The target was the minor capsid protein from the Terrabacteria group.

Target sequence: MMPIPRRLLRQACTVRVPRDSFYRGEYEEPVTIGRVCYEPASSIGGTANSGGSPHQEQNPVRGTLFIDPRASEGAFEVPAGSLVKVDGMETEAVVRECAAIMCGGRVHHWEVVLK

Starting minibinder, the first reference: SIRKEVEEKVKELRKIFKKNGKGSEESLKYAEDILKWLEKNVEFIKDKYLKSAKRLMKMYVKAIKLDLAQ

Structure prediction before any mutation:
Amino acid sequence: MMPIPRRLLRQACTVRVPRDSFYRGEYEEPVTIGRVCYEPASSIGGTANSGGSPHQEQNPVRGTLFIDPRASEGAFEVPAGSLVKVDGMETEAVVRECAAIMCGGRVHHWEVVLK
Amino acid sequence: SIRKEVEEKVKELRKIFKKNGKGSEESLKYAEDILKWLEKNVEFIKDKYLKSAKRLMKMYVKAIKLDLAQ
Repeated sequence: MMPIPRRLLRQACTVRVPRDSFYRGEYEEPVTIGRVCYEPASSIGGTANSGGSPHQEQNPVRGTLFIDPRASEGAFEVPAGSLVKVDGMETEAVVRECAAIMCGGRVHHWEVVLK
Repeated sequence: SIRKEVEEKVKELRKIFKKNGKGSEESLKYAEDILKWLEKNVEFIKDKYLKSAKRLMKMYVKAIKLDLAQ
């Protein structure tokens, strides 16, 4: 698997990890991850509704954040429930899932799904 | 296997990058052909690796187009 193209790793984000997984509103001090790439979701609304419920999507994905453990500065596996703000976003997004993409027995990169 | 086929196609793309140094019309054509193949052959597969390979190939097409546009 080829590495994420370095010239697309141009963004930074701040991450606030939940202090305890059961406590709400308590987070660790913000940390920064540099040299990341954020891909916004392109089509969350406007889906064909074939006459069903008016609510087709609950908790829509806002986009995916790409982190390279070798190229991204300060990289770590971001826990679900963390708050992430990528450069240019107005509000923090919630981490739905942090998927580790494995290659050769190592993490090739993380795909962090934001909602 | 589909993974093995993807790896062989990516290996050929790496050779094109080695020959040309950076994004070129040749690498763009080949990257787009790989992406078309992935869209056709991977769309119905739930393998995380293959889905990620498709996303990565989209990123490479974008990166090569930026190189060509300067």

All structures were predicted, and the binding outcomes were computed from them, not measured.

Trial 1 made Y60F in binder helix 3, where Y60 lay against target M2, P3 and P5 and hydrogen-bonded to the P3 backbone. There was reason to expect much weaker binding, and the reference stayed. F60 kept M2 and P5 but lost P3, while binder R14 gained a hydrogen bond to the target M1 backbone. The missing hydroxyl had probably anchored the target's N-terminal loop.

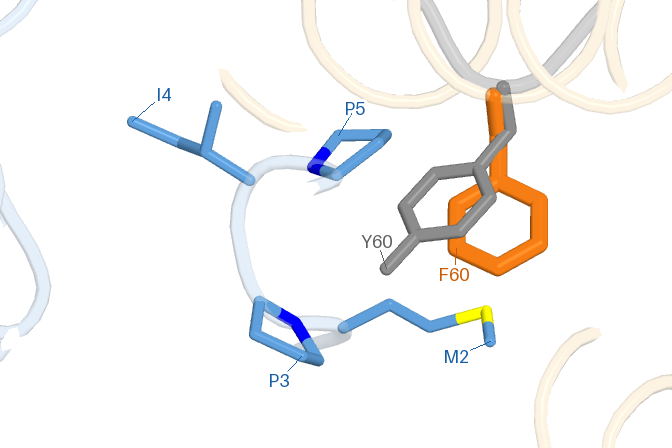
Y60F beside target M2, P3, I4 and P5, with the old side chain gray, the new one orange and target residues blue. Throughout, dashed lines are the polar contacts of just the one model drawn; only those that persist from model to model count as bonds in the text.

Trial 2 introduced L56K at a helix 3 leucine that touched target M1. The variant was predicted to bind far less tightly than the reference and was dropped. It could not be placed reliably on the target, so its contacts were unknown. A charge may have been costly beside the nonpolar methionine side chain.

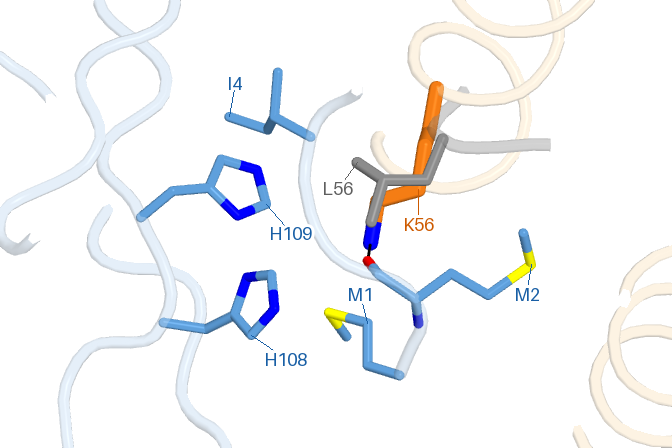
L56K with target M1, M2, I4, H108 and H109.

Trial 3 combined F17I+L56G. F17, in binder helix 1, rested on target M2, and L56 on target M1. In this variant, the modelled interaction was greatly weakened, and neither substitution was kept. I17 only grazed M2, G56 made no lasting contact, and binder Y60 and K62 lost target P3 and L8, respectively. Lost hydrophobic bulk was a likely cause, though the two effects could not be separated.

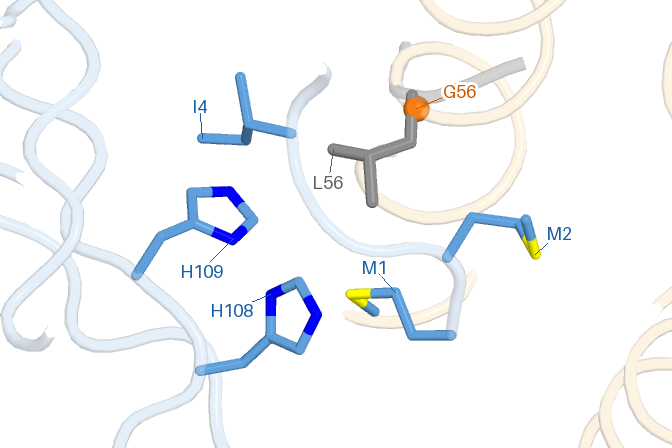
L56G with target M1, M2, I4, H108 and H109.

Trial 4 tested S52N in helix 3, where the serine met target I101 and hydrogen-bonded to target H109 and E111. According to the model, S52N likely diminished binding sharply, so serine stayed. N52 retained I101 but neither hydrogen bond, and added packing by binder R55, L56 and M59 did not compensate. The longer amide probably could not reproduce the small hydroxyl's geometry.

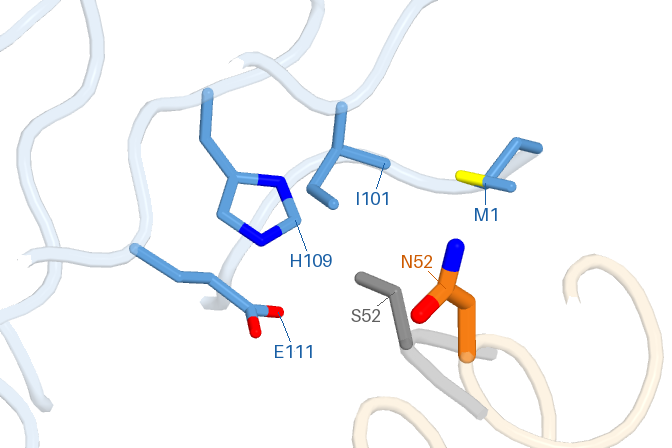
S52N among target M1, I101, H109 and E111.

Trial 5 paired K40E+L56T. K40, in helix 2, had no stable target contact, while L56 touched target M1. Binding-wise, the variant was predicted to be severely impaired and was set aside. E40 remained unengaged, T56 met target M2 instead, and binder D67 lost its packing against target R7. The smaller, more polar threonine was the likelier cause, but it was not tested alone.

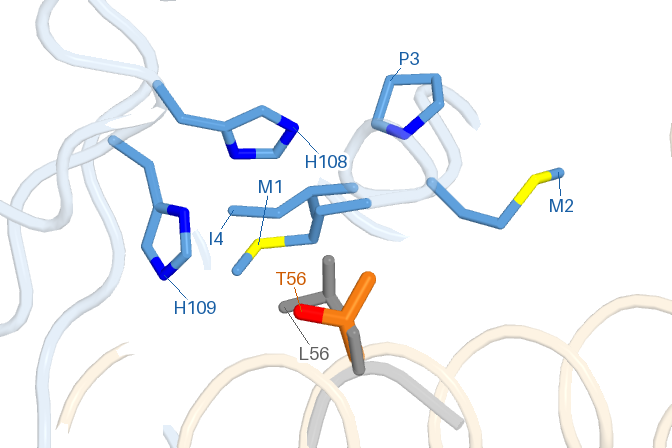
L56T with target M1, M2, P3, I4, H108 and H109.

Trial 6 made R14E+A63Q. R14, in helix 1, lay against target M2, and A63, in helix 3, against target P5, R7 and L8. Much weaker binding was expected, and the reference held. E14 still met M2, but Q63 kept only R7, and binder K62 and D67 lost packing on L8 and R7, respectively. Glutamine may have disturbed this patch, with the charge reversal possibly adding a cost.

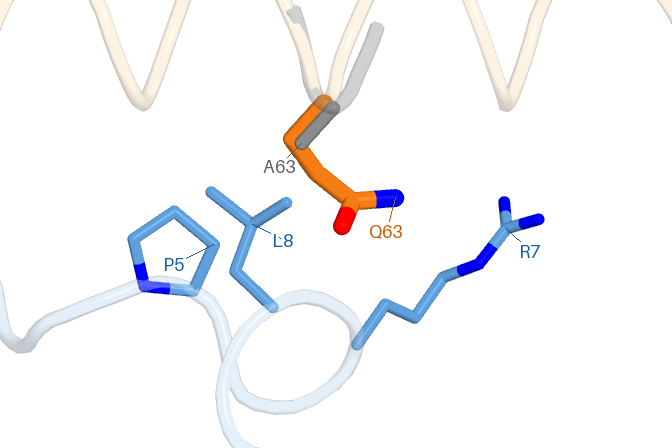
A63Q beside target P5, R7 and L8.

Trial 7 introduced L66A+D67E in helix 3. L66 brushed target L8, while D67 leaned on target R7 and formed a salt bridge with it. The variant was predicted to bind about as tightly as the reference, which stayed. E67 kept the bridge and A66 grazed R7. Binder K62 and A63 lost L8, but gains elsewhere, including a bridge from binder R55 to target E39, may have balanced that.

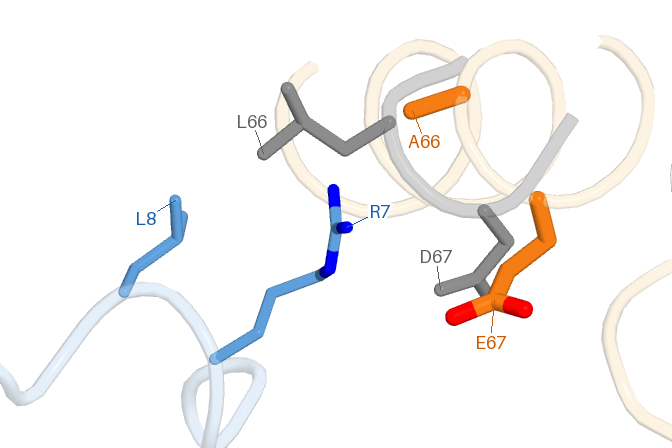
L66A+D67E beside target R7 and L8.

Trial 8 tested Y49L at a helix 3 tyrosine resting on target M1. In this variant, the computed interaction was weakened, and tyrosine was retained. L49 still touched M1, so the contacts did not explain the decline.

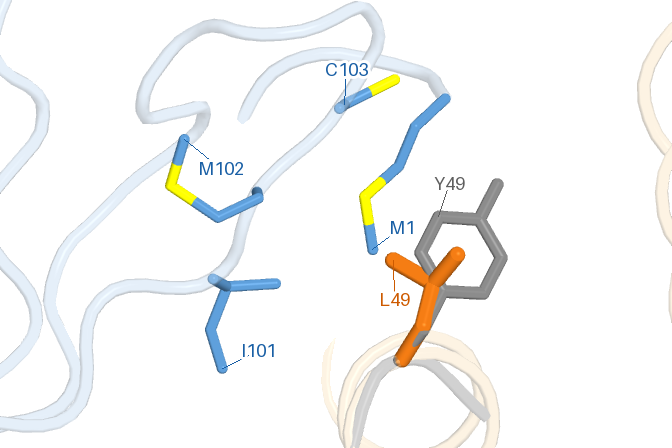
Y49L with target M1, I101, M102 and C103.

Trial 9 made K48H in helix 3, where the lysine formed a salt bridge with target E97. The model suggested that K48H diminished binding, and it was dropped. H48 only skimmed target E97 and I101. Shorter and mostly uncharged at neutral pH, histidine was probably a poor partner for the carboxylate.

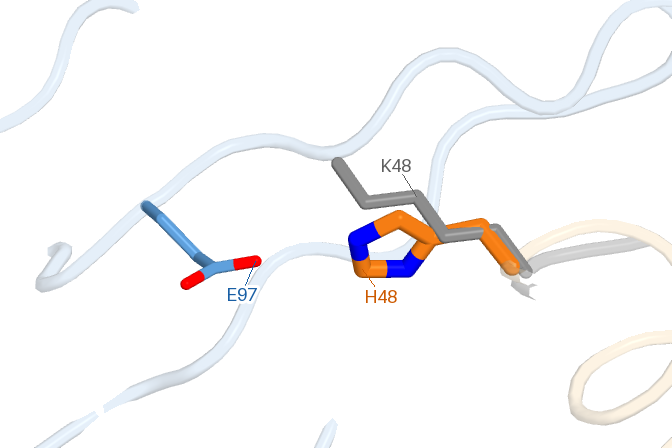
K48H beside target E97.

Trial 10 took R14E alone, replacing the arginine that lay against target M2. Predicted binding was impaired, and arginine stayed. E14 still touched M2, leaving no clear explanation in the contacts. The loss was smaller than with R14E+A63Q, suggesting that A63Q had added to that pair's penalty.

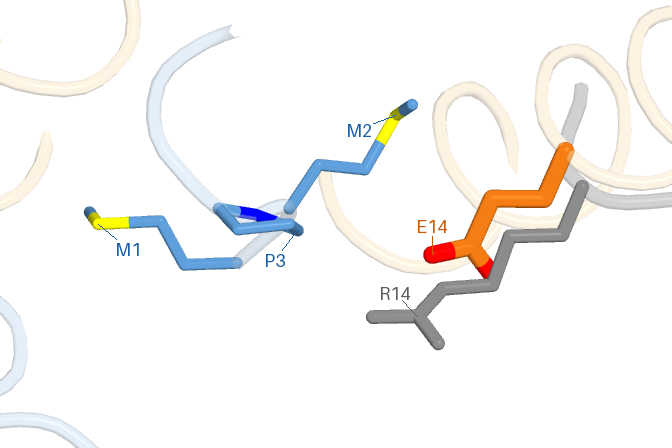
R14E with target M1, M2 and P3.

Trial 11 combined I64M+D67N in helix 3. I64 brushed target R7, the salt-bridge partner of binder D67. There was reason to expect weaker binding, and neither substitution was carried forward. M64 had no persistent contact, N67 only grazed R7, and binder K62 and A63 lost target L8. Losing the charge pair was a plausible cause, although I64M could have contributed.

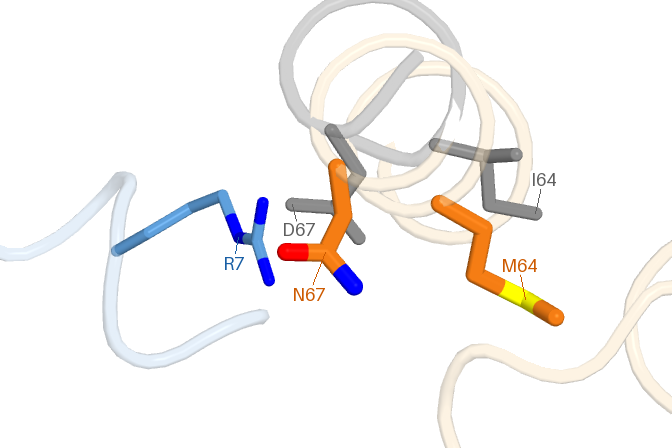
I64M+D67N beside target R7.

Trial 12 tested D67E alone, at the aspartate paired with target R7. The variant was predicted to bind more tightly and became the new reference. E67 kept both the packing and the salt bridge, and binder L66 now also lay against R7. Glutamate's extra methylene may have allowed a better arrangement around the arginine. By comparison, L66A appeared to have cancelled this benefit in trial 7.

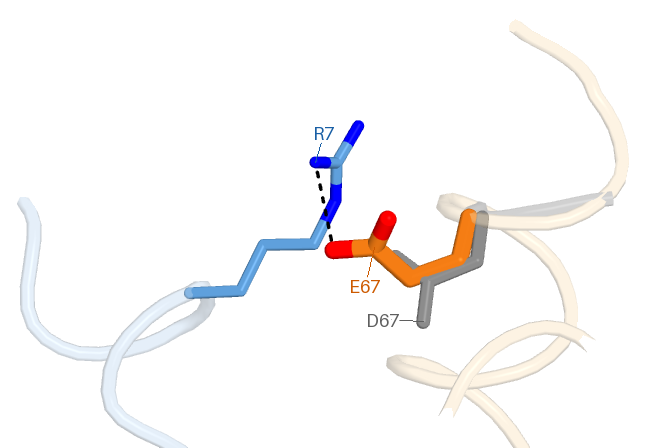
D67E beside target R7.

Trial 13 added Y60P to the D67E reference, replacing the tyrosine that touched target M2, P3 and P5 and bonded to the P3 backbone. In this variant, the modelled interaction was greatly weakened, and tyrosine stayed. No dependable bound arrangement emerged. Proline lacks both the aromatic ring and the hydroxyl, and probably also distorted helix 3.

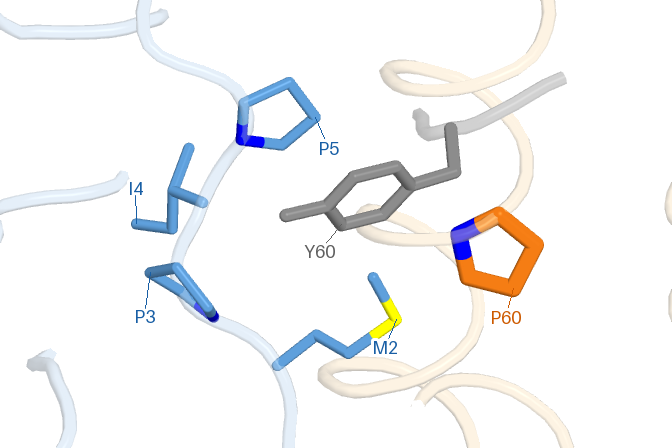
Y60P laid onto the earlier design's pose, with target M2, P3, I4 and P5.

Trial 14 made L56I+A63E. In the reference, L56 touched target M1, and A63 touched target P5 and L8. From what the model said, the pair likely enhanced binding, and both joined D67E in the reference. I56 reached target M1, M2 and I4, while E63 kept only P5. Binder E7 gained a hydrogen bond to the M1 backbone and binder V10 met M1, although binder K62, L66 and E67 lost packing around target R7 and L8. Isoleucine's branching may have fitted the N-terminal loop better, but neither substitution was isolated.

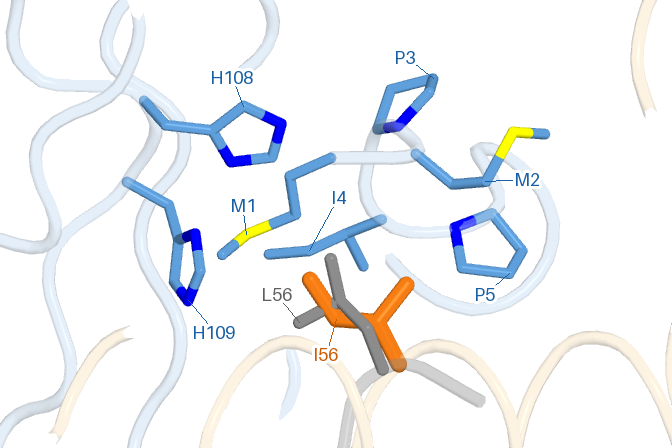
L56I with target M1, M2, P3, I4, P5, H108 and H109.

Trial 15 introduced K54L at a helix 3 lysine with no stable target contact. Binding-wise, the variant was predicted to be essentially unchanged and was not adopted. L54 was likewise unengaged, consistent with a position outside the interface.

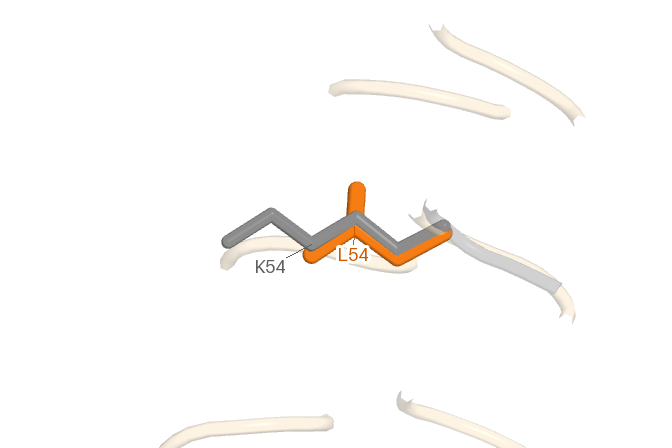
K54L, with no target residue near enough to draw.

Trial 16 tested F17L at the helix 1 phenylalanine resting on target M2. Weaker binding was expected, and the reference stayed. L17 only brushed M2, and a new contact between binder A53 and target M1 did not compensate. Like isoleucine earlier, leucine seemed to lack the ring's reach.

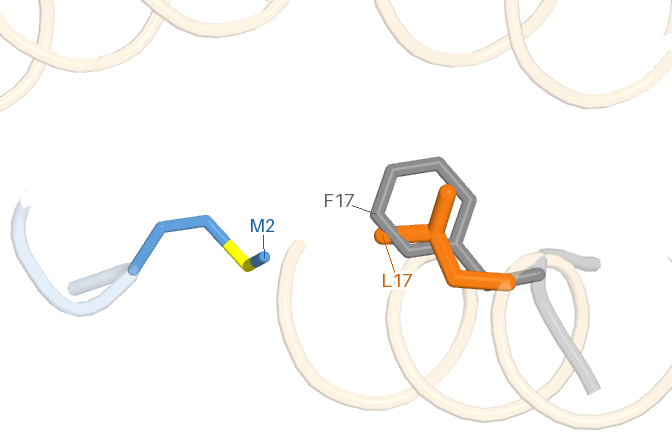
F17L beside target M2.

The best design overall was L56I+A63E+D67E, with a confidently modelled interface and better predicted binding than the start.

Final sequence: SIRKEVEEKVKELRKIFKKNGKGSEESLKYAEDILKWLEKNVEFIKDKYLKSAKRIMKMYVKEIKLELAQ

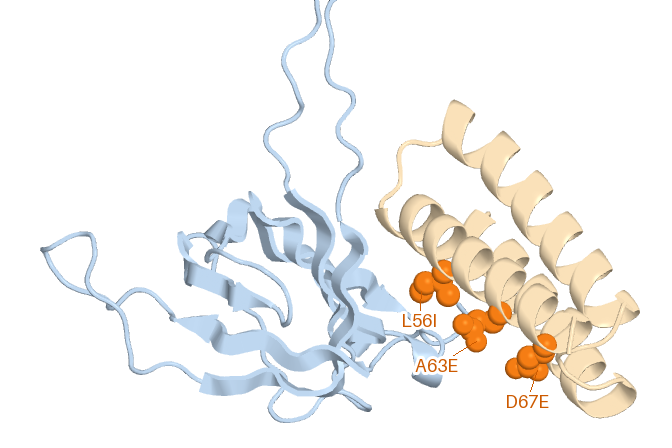
The final complex, with the target pale blue, the binder pale orange and the side chains of L56I+A63E+D67E as orange spheres.

The predictions favored a binder that cradled the target's N-terminal loop, M1 to P5, in hydrophobic side chains. On the binder, that meant tyrosine at 60 for its ring and its hydrogen bond to the target backbone, aromatics at 17 and 49, and a sizeable nonpolar residue at 56, where isoleucine did best in combination with E63. Arginine was preferred to glutamate at 14.

Around that core, the predictions favored binder S52 for hydrogen bonds to target H109 and E111, a positive K48 facing target E97, and a negative E67, supported by L66, facing target R7. Binder R55 and M59 also sat in the interface but were never varied. The changes to avoid were removing the hydroxyl at 60 or placing proline there, swapping the aromatics for aliphatic residues, enlarging S52 to asparagine and neutralizing the salt-bridge partners at 48 or 67. At 56, lysine was disfavored, and probably glycine and threonine too.